Designing an antibody Fv against a YlxR domain-containing protein

A loop proline on the target, a YlxR domain-containing protein from the Terrabacteria group, offers its nonpolar ring to a cluster of heavy-chain side chains. All structures and binding effects described here are predicted by computation rather than measured at the bench.

Target sequence: MPKPRKIPVRMCVGCRARNDKRNLLRVVRTPEQEVVIDPTGKRAGRGAYLCPRVECLRKAVKSRALERALGVAVSPEVLERLEASFNQEGNHE

Starting Fv: VH: QVQLVQSGAEVKKPGASVKVSCKASGYFFDDDLMNWVRQATGQGLEWMGWMMINHGIRGYAQKFQGRVTMTRNTSISTAYMELSSLRSEDTAVYYCARTPDKDDEPSSFILDVWGQGTTVTVSS VL: QSVLTQPPSVSAAPGQKVTISCSGSSSNIGKNYVYWYQQLPGTAPKLLIYSNNKRHSGIPDRFSGSKSGTSATLGITGLQTGDEADYYCGTEEIPGEIYVVFGGGTKLTVL

Here is the predicted structure of the unmutated complex.
Amino acid sequence: MPKPRKIPVRMCVGCRARNDKRNLLRVVRTPEQEVVIDPTGKRAGRGAYLCPRVECLRKAVKSRALERALGVAVSPEVLERLEASFNQEGNHE
Amino acid sequence: QVQLVQSGAEVKKPGASVKVSCKASGYFFDDDLMNWVRQATGQGLEWMGWMMINHGIRGYAQKFQGRVTMTRNTSISTAYMELSSLRSEDTAVYYCARTPDKDDEPSSFILDVWGQGTTVTVSS
Amino acid sequence: QSVLTQPPSVSAAPGQKVTISCSGSSSNIGKNYVYWYQQLPGTAPKLLIYSNNKRHSGIPDRFSGSKSGTSATLGITGLQTGDEADYYCGTEEIPGEIYVVFGGGTKLTVL
Repeated sequence: MPKPRKIPVRMCVGCRARNDKRNLLRVVRTPEQEVVIDPTGKRAGRGAYLCPRVECLRKAVKSRALERALGVAVSPEVLERLEASFNQEGNHE
Repeated sequence: QVQLVQSGAEVKKPGASVKVSCKASGYFFDDDLMNWVRQATGQGLEWMGWMMINHGIRGYAQKFQGRVTMTRNTSISTAYMELSSLRSEDTAVYYCARTPDKDDEPSSFILDVWGQGTTVTVSS
Repeated sequence: QSVLTQPPSVSAAPGQKVTISCSGSSSNIGKNYVYWYQQLPGTAPKLLIYSNNKRHSGIPDRFSGSKSGTSATLGITGLQTGDEADYYCGTEEIPGEIYVVFGGGTKLTVL
């Protein structure tokens, strides 16, 4: 029997909720050791997933879960830069 | 057919802001990235940033950080780019361009469909 | 000055072949995919080539792309007067949150 196709499930490192990876945001540590958002999921490097809400980013940094998942320290400057991408507003939701 | 249709030309004074719209049709707007690229007269292309339409998450090129705001309204399949504190060097054609969500394609930032462009002129 | 270097112009007669080079570095072309865009006079850019050598839907096979090391090349055979345009290479780069970078462009004249 053909196997059904499934969307991979991942866990938010902030709140630990599980979700289809399409509903999560990938943050990646690149080979150059930069921590950036990976909006396509295709960027090379070690990744971690977050709900697309700034509260989950902040929780993951405070608990050091993001640092552990990426294998690199997340400085206050890196946190501020990542925060700038989150949750400004949509005109519709 | 996939199409991006942008708002009309704008003339602004230095210090003002401009908001350019980009209406999408022919695909599931929420599934893809929207990019913004500008081109000054007789010059090359300059990428400004991306937006994940579904999550409302954006990333701006450092040059524009603090002056650019990218938003969207999913109910009308429209993306927006607003540039503030305009200067004469911001005079350019502004394009929206889509990056499709293609799981089997390894390259990350294909710009496969472009809007027709919006001319923004900044003059006193 | 562009991160990716292209010749400012190239020319050839109809029916001939040209190549357009795009030189980058190990931090961009050397490790990332290359794209090529055509911009006809007065129009928006159009995707020609992605993933170094794949033609976008509807692009004729006389357009080709390749990558070697830190350089990429767009090839155009059987030149037509309608190919007269500006051509831009593009790739990915992270510094300063720049996820897309373009070459300076090459003006192709068909004489």

Binder residues are marked HC (heavy chain) or LC (light chain); unmarked residues are the target's. Numbering is sequential along each chain.

That proline, Pro39, initially meets HC Leu33, HC Trp50, HC Met52 and HC Phe109. Nearby, HC Ile57 rests against Leu25, Pro52, Ser85 and Phe86, while CDR-H3 hydrogen-bonds to Thr40 and Lys42. The starting design is the current lead until a variant beats it.

Q: How would you characterise the impact of HC Asn54Arg/HC His55Phe on the bound state?

A: It is predicted to be stabilised, and this variant becomes the current lead. In CDR-H2, HC Phe55 gives up histidine's hydrogen bond to the Arg22 backbone, keeps Asn23 and Pro52, and adds Leu24. HC Arg54 brings a like charge near Arg22, which asparagine only grazed. Broader packing plausibly outweighs that repulsion, though neither replacement is tested alone.

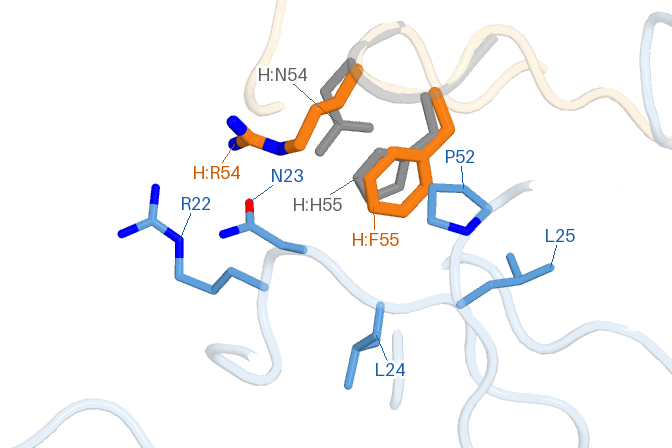
HC Asn54Arg/HC His55Phe beside Arg22, Asn23, Leu24 and Pro52, with old side chains gray, new ones orange and target residues blue. Throughout, dashed lines are the polar contacts of just the one model drawn; a bond that most other predictions lack is treated as absent in the text.

Q: Should HC Leu33Gly/HC Ser107Gly go into the affinity-maturation round?

A: No; it seems to undermine predicted binding severely, and no reliable pose emerges. Glycine removes the CDR-H1 side chain that covers Pro39, and may loosen CDR-H3 where the HC Ser107 backbone bonds to Lys42. Either could be responsible.

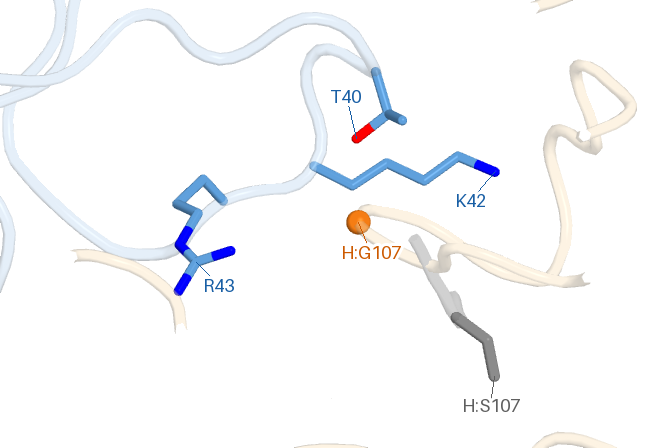
HC Ser107Gly, laid onto the earlier design's pose, near Thr40, Lys42 and Arg43.

Q: What is the binding consequence of HC Ile57Ser/HC Phe109Tyr?

A: Reduced binding is predicted. Small, polar HC Ser57 keeps Leu25 but loses Pro52, Ser85 and Phe86, whereas HC Tyr109 in CDR-H3 preserves the packing against Pro39 and Thr40. Asn87 gains a bond from the HC Phe55 backbone but loses contact with HC Arg58. The underfilled, largely hydrophobic patch seems the likelier cost.

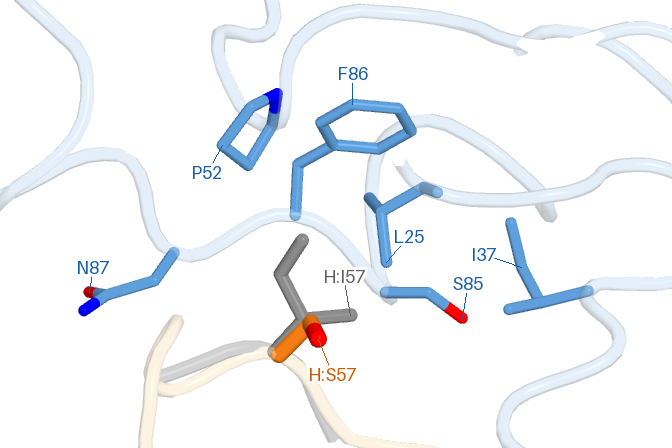
HC Ile57Ser among Leu25, Pro52, Ser85 and Phe86.

Q: Does HC Ile57Glu/LC Lys31Tyr bind better or worse than the current lead?

A: Far worse, by prediction, with no dependable bound arrangement to inspect. Glutamate would push a charge into isoleucine's mostly nonpolar surroundings, and tyrosine in CDR-L1 cannot reproduce lysine's salt bridge with Glu32. Both are plausible penalties.

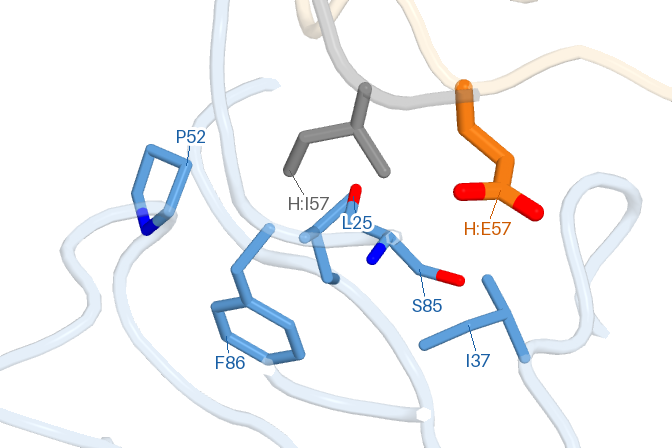
HC Ile57Glu with Leu25, Ile37, Pro52 and Phe86.

Q: Which bin fits HC Arg54His/LC Pro95Leu: stronger binder, weaker binder, or no change?

A: No appreciable change is predicted, so the current lead stays. HC His54 relieves the like-charge approach to Arg22 but only brushes it and Asn23. In CDR-L3, LC Leu95 loses proline's faint contact with Glu34. Both positions appear peripheral, unless their effects cancel.

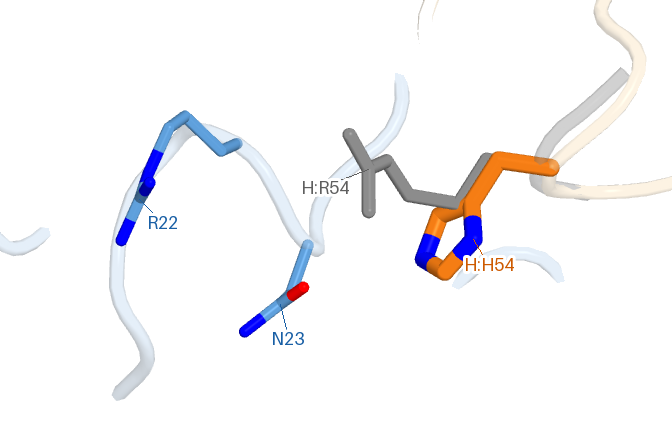
HC Arg54His next to Arg22 and Asn23.

Q: How does HC Arg58Leu/LC Tyr99Trp affect the bound state?

A: The modelled complex is destabilised. HC Leu58 retains the CDR-H2 backbone bonds to Ser85 but leans on Gln88 instead of Ser85 and Asn87. LC Trp99 keeps Pro39 and adds Val36, yet loses tyrosine's hydrogen bond to the Ile37 backbone. HC Ile57 also leaves Pro52, and the salt bridge from LC Glu97 to Arg81 breaks. New framework contacts with Gly90 and His92 apparently fail to compensate.

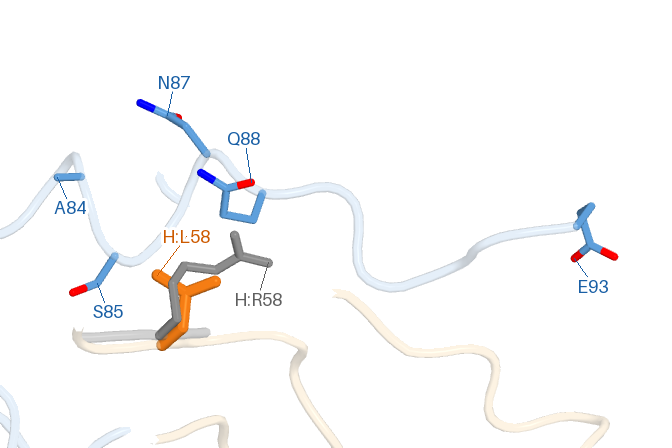
HC Arg58Leu near Ser85, Asn87 and Gln88.

Q: Does HC Met52Ile/HC Ser107Pro belong in the affinity-maturation round?

A: Yes; it is predicted to boost binding greatly and becomes the current lead. HC Ile52 keeps Pro39 while releasing Leu25. HC Pro107 trades serine's backbone bond to Lys42 for packing against Lys42 and Arg43. Elsewhere, HC Ser108 leaves Thr40, but LC Ile98 reaches Val36, the LC Gly96 backbone bonds to Arg81, and HC Ser75 bonds to the Glu93 backbone. Proline and branched isoleucine may stiffen their loops in a fitting shape, although their contributions cannot be separated.

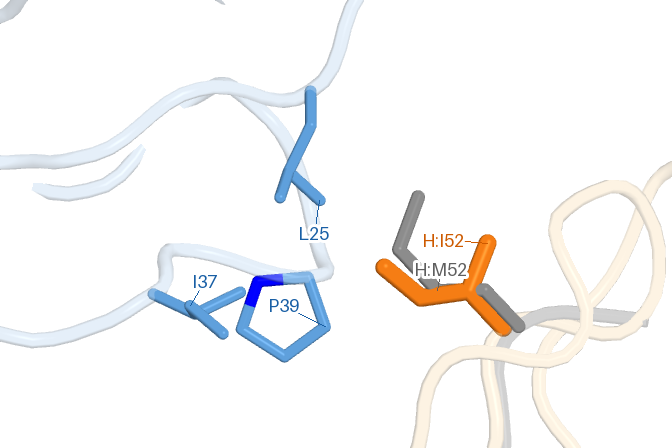
HC Met52Ile beside Leu25, Ile37 and Pro39.

Q: How would you summarise the binding consequence of HC Arg58Thr/HC Phe109Leu?

A: Computed binding is reduced. HC Thr58 holds the backbone bonds to Ser85 but loses arginine's packing and hydrogen bond at Asn87. HC Leu109 merely skims Pro39, where the aromatic ring sat firmly. Bonds from HC Phe55 to Gln88 and HC Arg72 to His92 also disappear. Both new side chains may simply be too short.

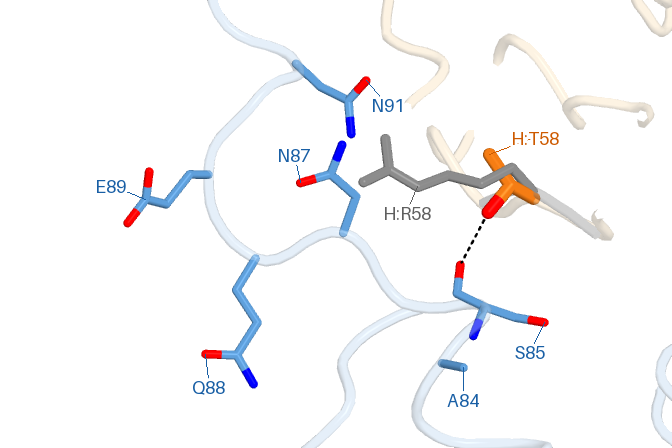
HC Arg58Thr with Ser85, Asn87 and Gln88.

Q: Does HC Lys102Ala/LC Gly96Asp leave binding better or worse?

A: Much worse, in the prediction. HC Ala102 preserves the CDR-H3 backbone bond to Lys42. LC Asp96, however, loses glycine's bond to Arg81, while LC Ile94 leaves Glu34 and LC Ile98 leaves Val36 and Arg43. The clustered losses suggest that CDR-L3 needs a backbone shape that glycine adopts easily, though the lysine's charge could matter too.

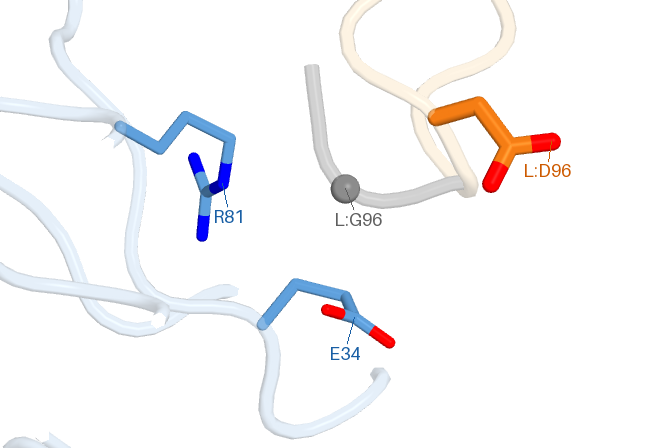
LC Gly96Asp near Glu34 and Arg81.

Q: Is HC Ile57Val/HC Arg58Thr a stronger binder, a weaker binder, or no change?

A: A weaker binder is expected. Valine, just one carbon smaller, keeps Ser85 but loses Leu25, Pro52 and Phe86. HC Thr58 maintains its backbone bonds to Ser85 and exchanges Asn87 for Gln88. Hydrogen bonds elsewhere along the target's C-terminal tail vanish, and HC Arg54 approaches like-charged Arg22. A looser CDR-H2 fit probably explains the decline.

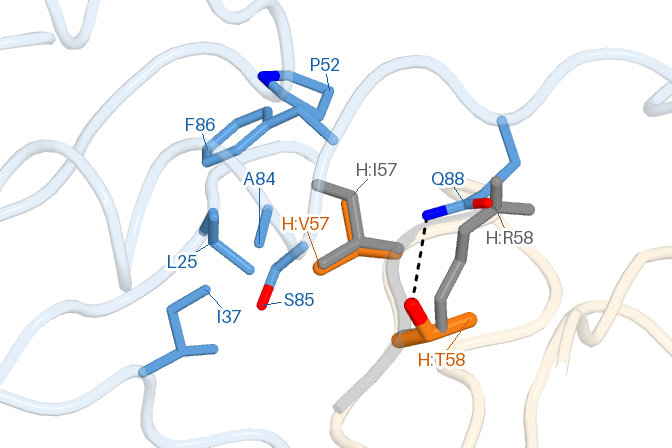
HC Ile57Val/HC Arg58Thr among Leu25, Pro52, Ser85, Phe86 and Gln88.

Q: What impact does HC Arg58Thr/LC Glu92Asp have on the bound state?

A: It is predicted to be destabilised. Threonine again keeps the Ser85 bonds and forfeits Asn87. In CDR-L3, LC Asp92 retains the negative charge but loses the salt bridge to Arg43, presumably for lack of reach. HC Pro107 also slips off Arg43, so the cost may be shared between both regions.

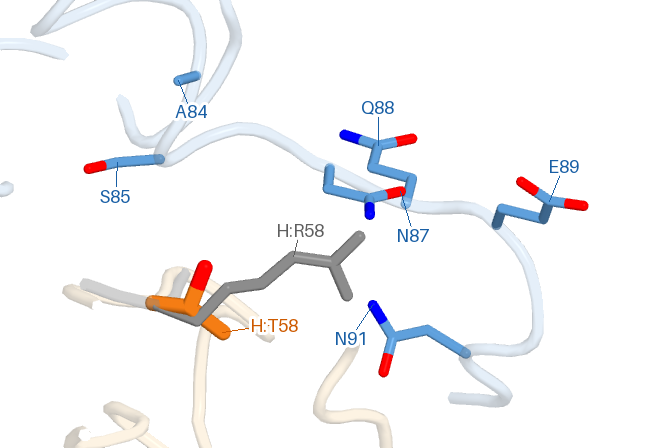
HC Arg58Thr alongside Ser85, Asn87 and Asn91.

Q: Should HC Asp101Val/LC Tyr33Ser advance to affinity maturation?

A: No; it appears to weaken modelled binding. HC Val101 in CDR-H3 rests on Thr40 but sacrifices aspartate's salt bridge with Lys42, and backbone bonds to Gln88 and Asn91 are lost. A new bond from the HC Asp103 backbone to Lys42 seems a poor substitute for charge pairing. Neither LC Tyr33 nor its replacement touches the target consistently, so any effect there is probably indirect.

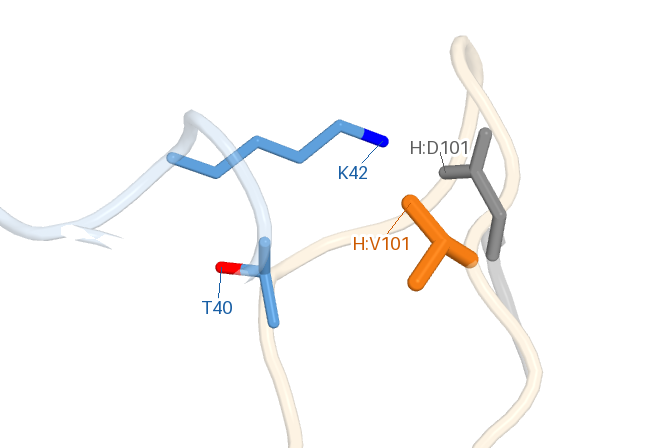
HC Asp101Val beside Thr40 and Lys42.

Q: In brief, what does HC Ile57Val/HC Asp101Val do to binding?

A: Predicted binding is sharply reduced. HC Val57 holds Leu25 and Ser85 but misses Pro52 and Phe86. HC Val101 loses the Lys42 salt bridge and scarcely reaches Thr40, and the bonds to Gln88 and Asn91 go again. Weakening a hydrophobic anchor and a charge pair together may account for the size of the drop.

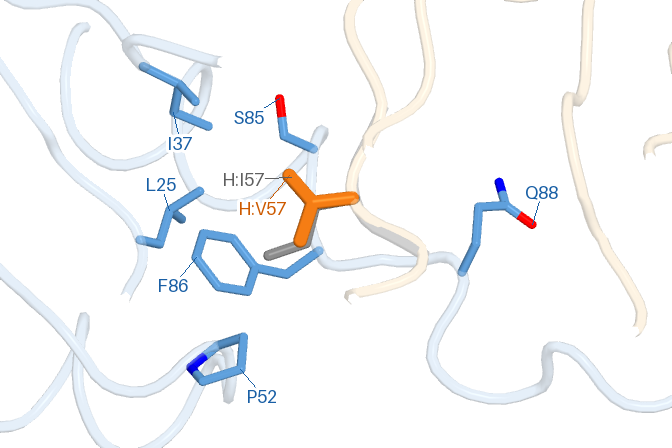
HC Ile57Val with Leu25, Pro52, Ser85 and Phe86.

Q: Is binding better or worse with HC Pro100Asp/LC Glu92Asp than with the current lead?

A: Worse, as computed. LC Asp92 again fails to bridge to Arg43, only grazing it, and CDR-L3 loses contacts at Glu34 and Arg81. HC position 100 has no lasting target contact before or after, though removing proline could relax CDR-H3.

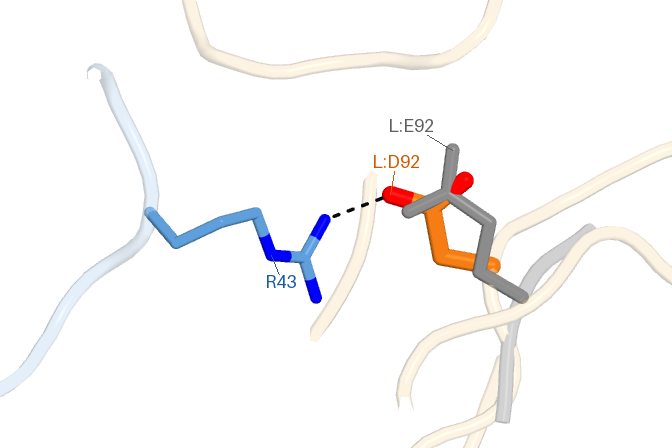
LC Glu92Asp next to Arg43.

Q: Where does HC Phe55Met/HC Phe109His fall: stronger binder, weaker binder, or no change?

A: A much weaker binder is predicted. HC Met55 still covers Asn23, Leu24, Leu25 and Pro52, but its backbone no longer bonds to Gln88, and contacts with Gly90, Asn91 and His92 drop away. Smaller, more polar HC His109 hardly meets Pro39, and HC Arg54 nears Arg22. Poorer proline packing and a looser tail may both contribute.

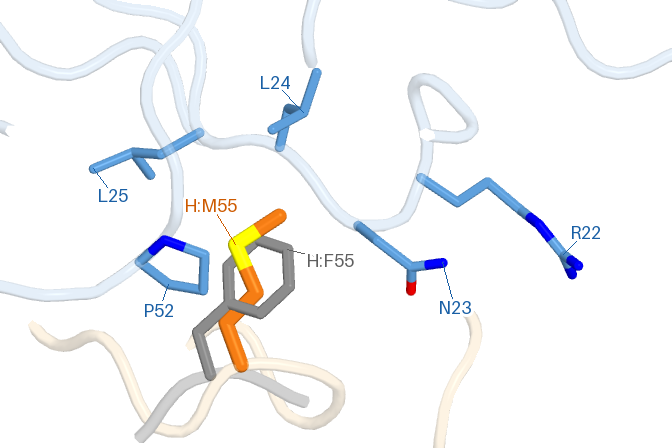
HC Phe55Met among Asn23, Leu24, Leu25 and Pro52.

The best design overall carries HC Met52Ile/HC Asn54Arg/HC His55Phe/HC Ser107Pro with an unchanged light chain. It is predicted to bind far better than the start, with a confidently modelled interface.

Final Fv: VH: QVQLVQSGAEVKKPGASVKVSCKASGYFFDDDLMNWVRQATGQGLEWMGWMIIRFGIRGYAQKFQGRVTMTRNTSISTAYMELSSLRSEDTAVYYCARTPDKDDEPPSFILDVWGQGTTVTVSS VL: QSVLTQPPSVSAAPGQKVTISCSGSSSNIGKNYVYWYQQLPGTAPKLLIYSNNKRHSGIPDRFSGSKSGTSATLGITGLQTGDEADYYCGTEEIPGEIYVVFGGGTKLTVL

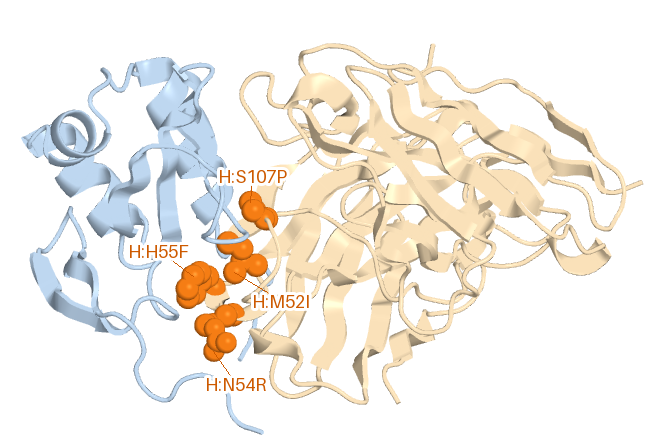
The whole final complex, with the target pale blue, the binder pale orange and side chains that differ from the start as orange spheres.

Because replacements come in pairs, preferences at single positions remain inferences. The predictions favor a nonpolar enclosure for Pro39, built from HC Leu33, HC Trp50, HC Ile52 and HC Phe109, and bulky hydrophobic cover for Leu25 and Pro52 from HC Phe55 and HC Ile57. They favor the long HC Arg58 for reaching Asn87, with the heavy-chain framework holding the tail beyond it. At Lys42 and Arg43, they favor acidic partners of sufficient reach, HC Asp101 and LC Glu92, along with rigid HC Pro107, while LC Gly96 lets CDR-L3 meet Arg81. They count against shrinking the hydrophobic anchors or making them polar, shortening HC Arg58 or LC Glu92, neutralising HC Asp101, and putting aspartate in place of LC Gly96.